The starting design is a nanobody set against the catalytic domain of a D-isomer specific 2-hydroxyacid dehydrogenase from Thiohalomonas denitrificans.

Target: MAMNVMVVDAGYLAGEADFPALEADRFGWSQYGETPVAEVPERCWRSHIVVTAATPLDAATLDALPKLKMVAVAGGECAHIDIEAAQSRGVAVCHVPETHPHKPADAERICHETVANINAFLRGEERNRVC

Starting nanobody: QVQLVESGGGLVQPGGRLRLSCAASGFTTNNFEMQWYRQSPGTERELVAAILWSKGYTDYGDSVKGRFTISRDNAKTTVYLEMNSLKPEDTATYYCSAFVGNREYWGRGTQVTVSS

In silico complex, binder last:
């Protein structure tokens, strides 16, 4: 069964953002420049992995994402993610330490490391975990 | 314990219609997705339709869009698959499934046969 990845706010990255392909043979990849918080359930309810630079994922939002296995934060700051709610629901959270999505020089590293974190997660490995 | 029981399968002529039901029980949360999958011998299981229980959002496989409709009855904890304009290629075992608590649950399946 292929994993579906949704990037909810790719436009938040200040530089050009090209996410490399996942190493998995089959996967779904969709992205939006911006997602209002209220639209996250409609866009992500079938997603296994959500990538977010700044779009909040609170407990109520997580309660509408039954297939979610992992949140990949596209940057170093995780304040927009309810870590305790994710942990209690068995949702992994990874980030890219010491990066900032608003800094254009970080955009390439954020995209590469985000995919590396996802690849590690899919292999059953822990990489850059917050929880 | 989550349990799923499908019903409503049978033999139907091309162009006909059927309604499948999946009675579900044992959920402890409303944060779950209900799905219909189908499988013919020698093929991979294929998504037919899905519905998010809490919000009612729906999704469909490309081959059934416009012909099939998934719906729910909250009071009975039941999902339905209305199948219209049936074709021989719709012949398959139809499975109800639920995804909740990071686990998949499956019903036993019900056979749909579309034959002239």
């Amino acid at each position: 069964m292929a994993m579906n990845v949704m990037v909810v706010d790719a436009g938040y990255l200040a530089g050009e953002a090209d996410f490399p392909a996942l190493e998995a043979d089959r996967f779904g990849w969709s992205q939006y420049g911006e997602t209002p918080v209220a639209e996250v359930p409609e866009r992500c309810w079938r997603s296994h992995i959500v990538v977010t630079a700044a779009t909040p994922l609170d407990a109520a939002t997580l309660d509408a994402l039954p297939k979610l296995k992992m949140v990949a934060v596209a940057g170093g700051e995780c304040a927009h993610i309810d870590i305790e709610a994710a942990q209690s629901r068995g949702v992994a959270v990874c980030h890219v330490p010491e990066t900032h999505p608003h800094k254009p020089a970080d955009a390439e590293r954020i995209c590469h490391e985000t995919v590396a974190n996802i690849n590690a997660f899919l292999r059953g490995e822990e990489r850059n975990r917050v929880c | 314990q989550v349990q799923l029981v499908e019903s409503g399968g049978g033999l139907v002529q091309p162009g006909g219609r059927l309604r499948l039901s999946c009675a579900a029980s044992g959920f402890t949360t409303n944060n779950f997705e209900m799905q219909w999958y189908r499988q013919s011998p020698g093929t991979e299981r294929e998504l037919v339709a899905a519905i998010l229980w809490s919000k009612g959002y729906t999704d469909y496989g490309d081959s059934v869009k416009g012909r099939f409709t998934i719906s729910r009855d909250n009071a009975k904890t039941t999902v339905y698959l209305e199948m219209n304009s049936l074709k021989p290629e719709d012949t398959a075992t139809y499975y109800c499934s639920a995804f909740v608590g990071n686990r998949e649950y499956w019903g036993r399946g019900t056979q749909v046969t579309v034959s002239s």

Residues are numbered sequentially along each chain, without an antibody numbering scheme. The nanobody's CDR2 gathers around target W45 and reaches the helical residues P41, E42 and A64, while CDR1 and CDR3 meet the stretch from D63 to K69. Binder E33 forms salt bridges with target R46 and K67, and binder D59 also pairs with R46.

All structures and outcomes here come from computational prediction, with no affinity measured. Each trial modifies the incumbent, the best design so far, and is compared with it.

Problem: Binder L52, in CDR2, rests against target W45 and P66. What does L to I at position 52 do?

Solution: The substitution is computed to be strongly unfavorable, and the starting design stays. The variant has no reliably predicted placement. Isoleucine branches closer to the backbone than leucine, which may crowd this spot.

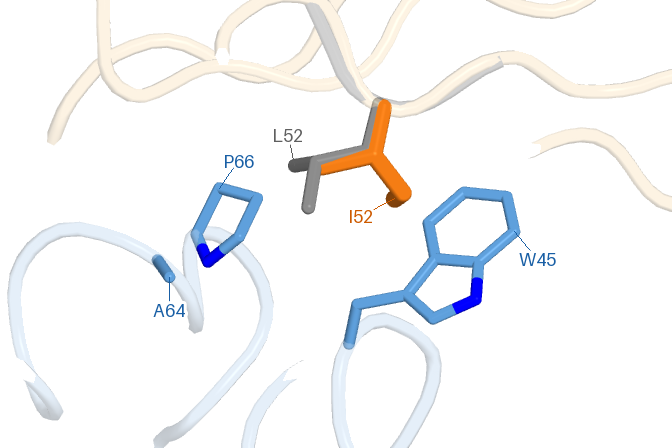
L to I at position 52, overlaid on the starting pose, with the old side chain gray, the new one orange and target W45, A64 and P66 blue. In every panel, a dashed line is a polar contact in that particular model; some don't hold up in repeat predictions, and the text doesn't count them.

Problem: Binder Y57, also in CDR2, lies against target P41, E42 and W45. How does Y to F at position 57 fare?

Solution: It is computed to be favorable and becomes the incumbent. Phenylalanine keeps the same neighbors, suggesting that the ring does the packing and the hydroxyl may be costly to shield from water.

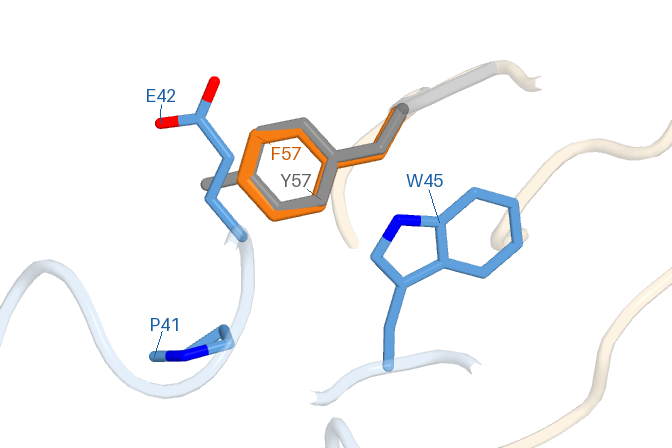
Y to F at position 57, beside target P41, E42 and W45.

Problem: Binder K55 touches target P41 and A64, D59 touches W45 and pairs with R46, and F99 meets P66 and K67. What follows from combining K to A at position 55, D to W at 59 and F to D at 99?

Solution: The set is computed to be highly unfavorable and is dropped. No dependable binding arrangement emerges. Removing a salt bridge and trimming two packing side chains could each contribute, but their effects cannot be separated.

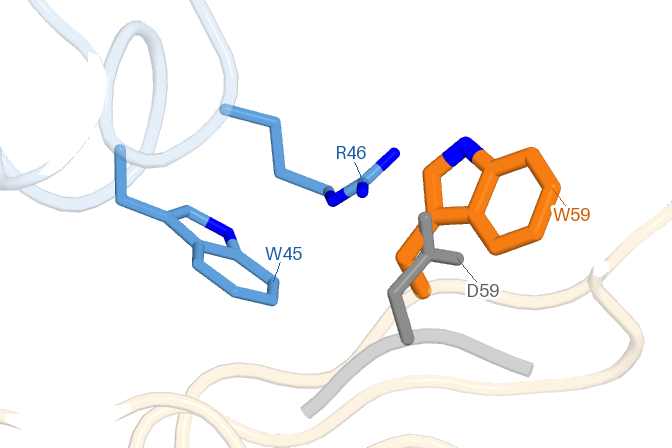
D to W at position 59, with target W45 and R46.

Problem: In the incumbent, binder L52 contacts target W45, A64 and P66. What about L to Q at position 52?

Solution: The computed effect is neutral, so leucine stays. Glutamine still lies against W45 and P66 and hydrogen bonds to the A64 backbone, perhaps offsetting the cost of a more polar side chain.

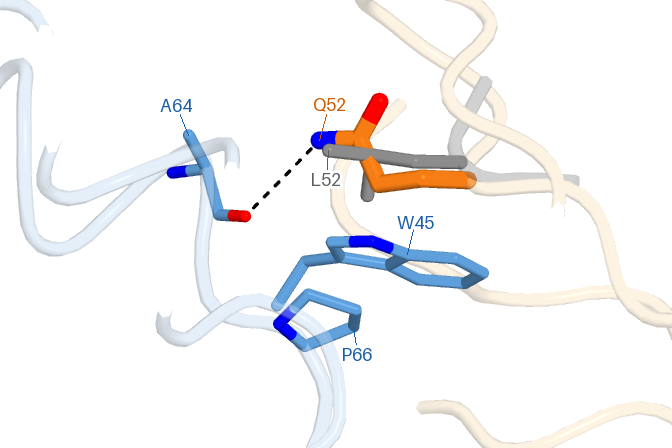
L to Q at position 52, among target W45, A64 and P66.

Problem: Binder N31, in CDR1, sits against target D63 and P66. What happens with N to W at position 31?

Solution: This is computed to be unfavorable, leaving the incumbent in place. Tryptophan keeps D63, but both it and binder F99 lose P66, although binder Q35 gains a hydrogen bond to K67. The large ring probably shifts the nanobody away from the proline.

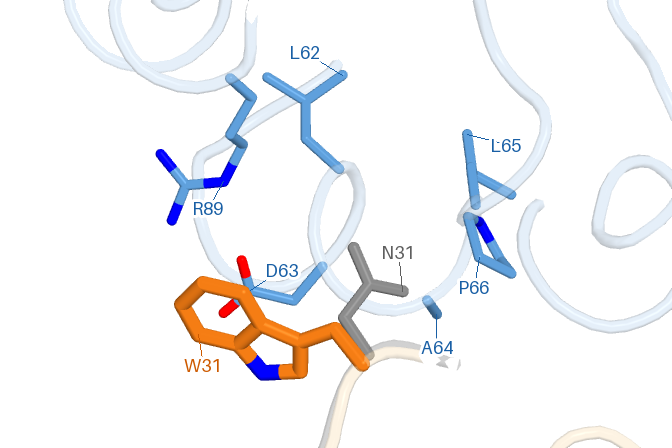
N to W at position 31, near target D63 and P66.

Problem: Binder N31 touches target D63 and P66, Q35 grazes K67, and F57 covers P41, E42 and W45. How do N to D at position 31, Q to E at 35 and F to L at 57 fare together?

Solution: The combination is computed to be unfavorable and is not kept. E35 makes salt bridges with R46 and K67, and binder E33 reaches P66. However, D31 puts a negative charge beside D63 and loses P66, while L57 loses P41. These costs may outweigh the gains, though none is tested alone.

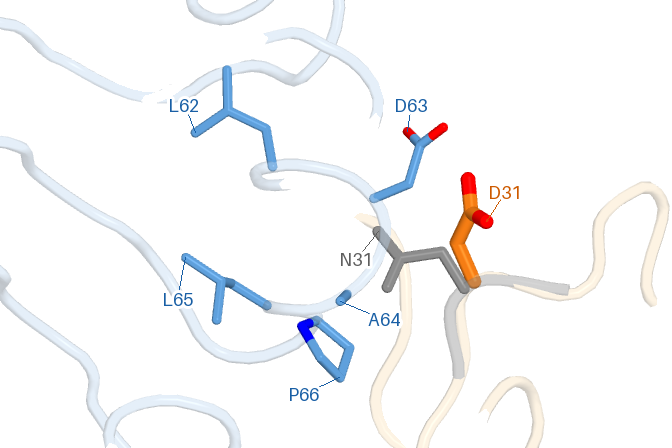
N to D at position 31, near target D63 and P66.

Problem: Binder I51, in CDR2, only brushes target W45. Does I to L at position 51 matter?

Solution: The swap is computed to be unfavorable, and isoleucine remains. Leucine brushes W45 just as lightly, so the contacts offer no explanation.

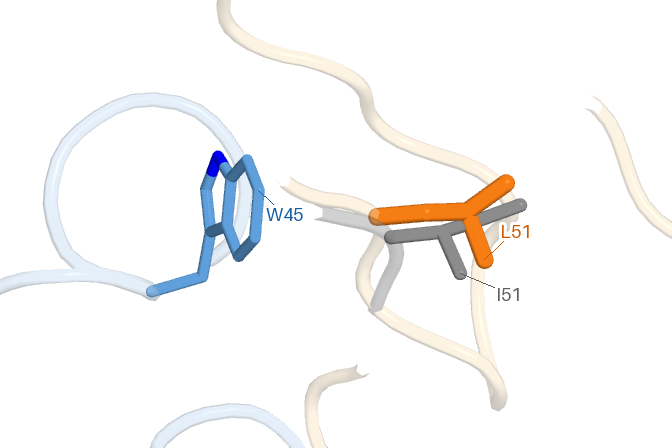
I to L at position 51, with target W45.

Problem: Binder L52 still meets target W45, A64 and P66. What does L to I at position 52 do with F57 present?

Solution: Again it is computed to be strongly unfavorable and is discarded, with no trustworthy placement. Since glutamine is tolerated, branching next to the backbone seems the likelier trouble than the mere loss of leucine.

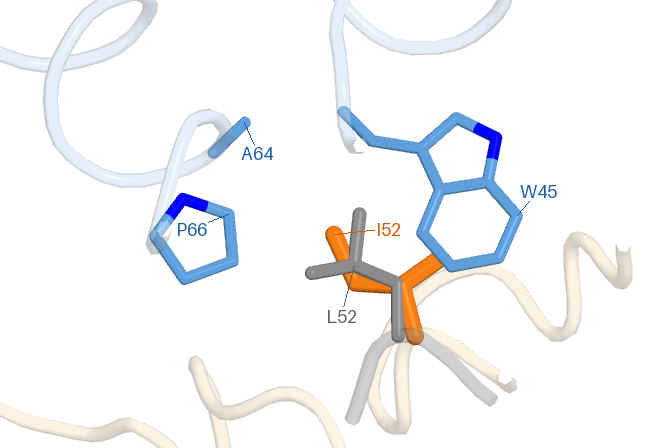
L to I at position 52, with target W45, A64 and P66.

Problem: Binder G101, in CDR3, makes no consistent contact with the target. What comes of G to L at position 101?

Solution: The prediction is essentially unchanged, and the incumbent stands. Leucine finds no lasting partner either, so its added bulk apparently goes unused.

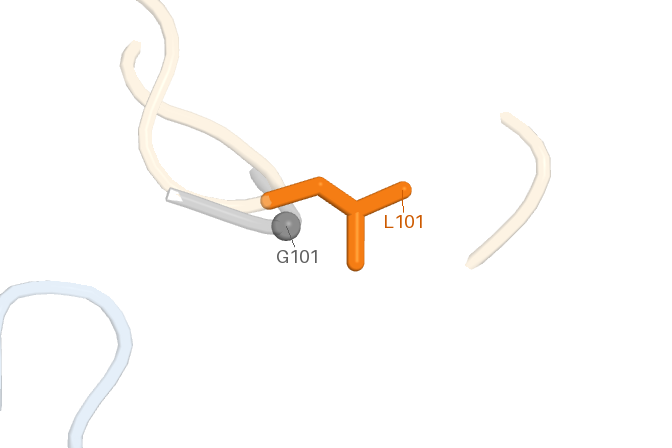
G to L at position 101, with no target residue close enough to draw.

Problem: Binder F32, in CDR1, skims target P66. What is the effect of F to V at position 32?

Solution: Valine is computed to be favorable and joins the incumbent. It too only skims P66, but neighboring N31 gains a hydrogen bond to the backbone of target L65. The smaller side chain may let CDR1 settle more closely.

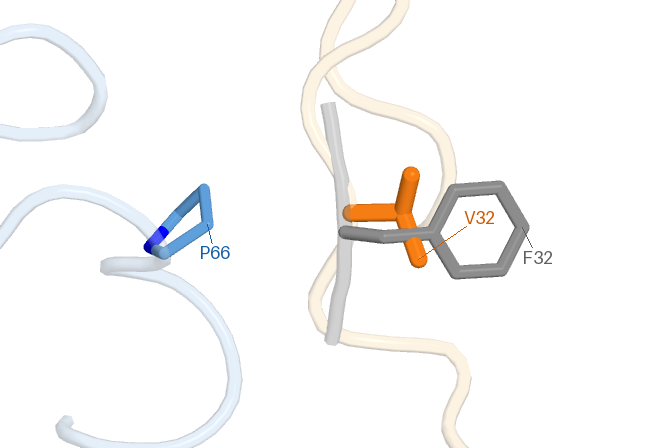
F to V at position 32, near target P66.

Problem: Binder F99, in CDR3, leans on target P66 and K67. How does F to V at position 99 turn out?

Solution: This substitution is computed to be favorable and is carried forward. Valine keeps K67 and gives up P66. The ring is evidently dispensable, but the contacts do not show why removing it helps.

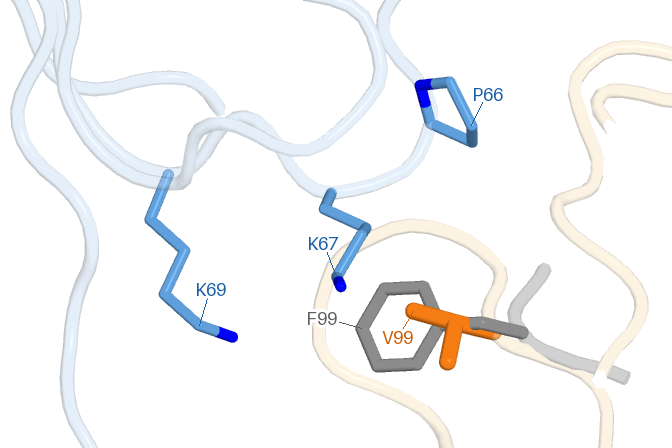
F to V at position 99, beside target P66, K67 and K69.

Problem: Binder N31 now hydrogen bonds to the backbone of target L62 and L65, while touching D63 and P66. What does N to Y at position 31 bring?

Solution: Tyrosine is computed to be very unfavorable, so asparagine stays. Only the D63 contact survives, and in CDR2, L52 loses A64 while K55 loses P41 and A64. As with tryptophan, a bulky ring seems to disturb the fit, and here it also removes the amide's hydrogen bonds.

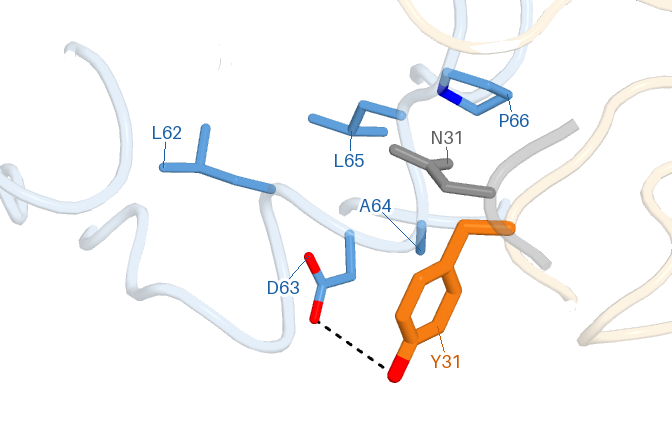
N to Y at position 31, along target L62 to P66.

Problem: Binder Q35 lightly touches target R46 and K67, L52 meets W45, A64 and P66, and K55 meets P41 and A64. What results from Q to G at position 35, L to Q at 52 and K to L at 55?

Solution: Together they are computed to be favorable, and all enter the incumbent. G35 has no stable contact, Q52 lies against W45 and hydrogen bonds to the A64 backbone, L55 rests on P41, and binder E33 gains P66. Leucine plausibly suits the nonpolar proline, but no single substitution can take the credit, and Q52 alone was neutral earlier.

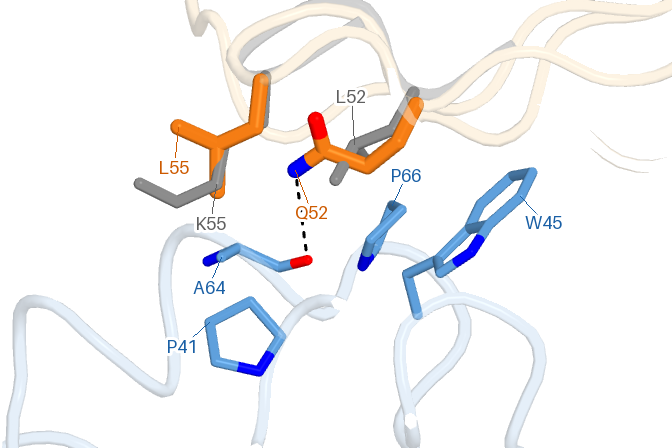
L to Q at position 52 and K to L at 55, with target P41, W45, A64 and P66.

Problem: Binder A50, in CDR2, sits against target W45 and R46. What happens with A to W at position 50?

Solution: The change is computed to be sharply unfavorable and is set aside. The nanobody can no longer be placed with confidence, probably because tryptophan cannot fit where a methyl group already reaches the target.

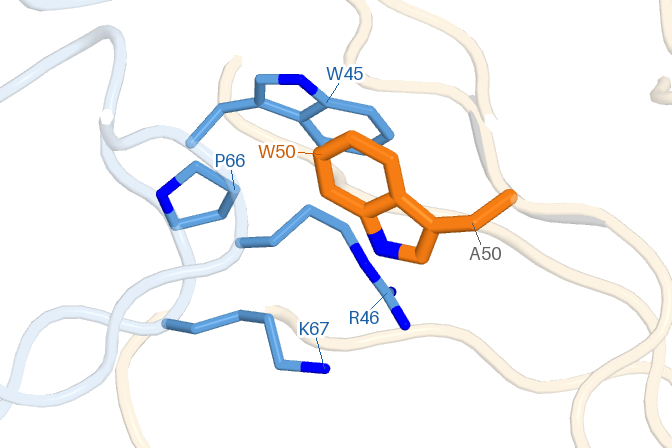
A to W at position 50, overlaid on the incumbent's pose, with target W45, R46, P66 and K67.

Problem: Binder E33, in CDR1, touches target W45 and P66 and forms salt bridges with R46 and K67. How does E to D at position 33 fare?

Solution: Aspartate is computed to be strongly unfavorable, and glutamate is retained. D33 still pairs with R46 and touches W45, P66 and K67, and binder N31 picks up A64, but the K67 salt bridge is gone. The shorter side chain apparently cannot span both positive charges.

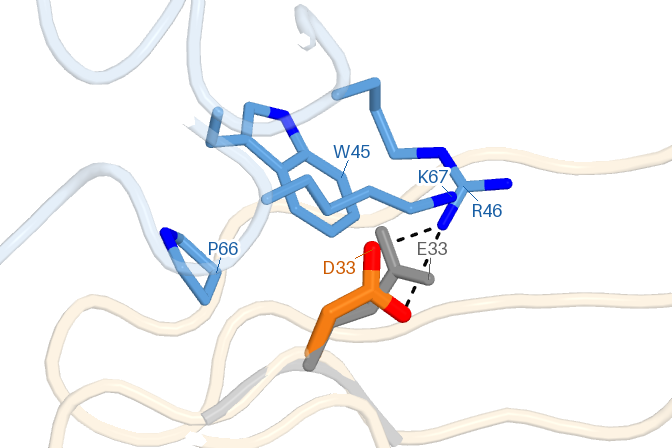
E to D at position 33, among target W45, R46, P66 and K67.

The best design overall carries V32, G35, Q52, L55, F57 and V99. It is computed to be far more favorable than the start, with a confidently predicted interface.

Final nanobody: QVQLVESGGGLVQPGGRLRLSCAASGFTTNNVEMGWYRQSPGTERELVAAIQWSLGFTDYGDSVKGRFTISRDNAKTTVYLEMNSLKPEDTATYYCSAVVGNREYWGRGTQVTVSS

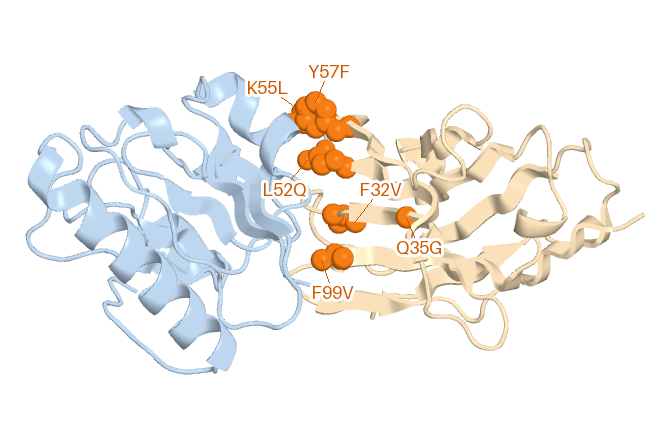
The final complex, with the target pale blue, the binder pale orange and side chains that differ from the start as orange spheres.

For this target, the predictions favor acidic side chains facing R46 and K67: glutamate at binder position 33, long enough to reach both, supported by D59. Around target W45 and P41, they favor a small residue at 50 and phenylalanine at 57, with leucine or glutamine at 52. Leucine at 55 and glycine at 35 are supported only as part of a combination.

Along target L62 to K69, the predictions favor backbone hydrogen bonds from the binder's compact amides, N31 and N102, and valine over phenylalanine at 32 and 99. They argue against large rings at 31 or 50, isoleucine at 52, leucine at 51 and a shorter acid at 33, and more tentatively against a negative charge beside target D63.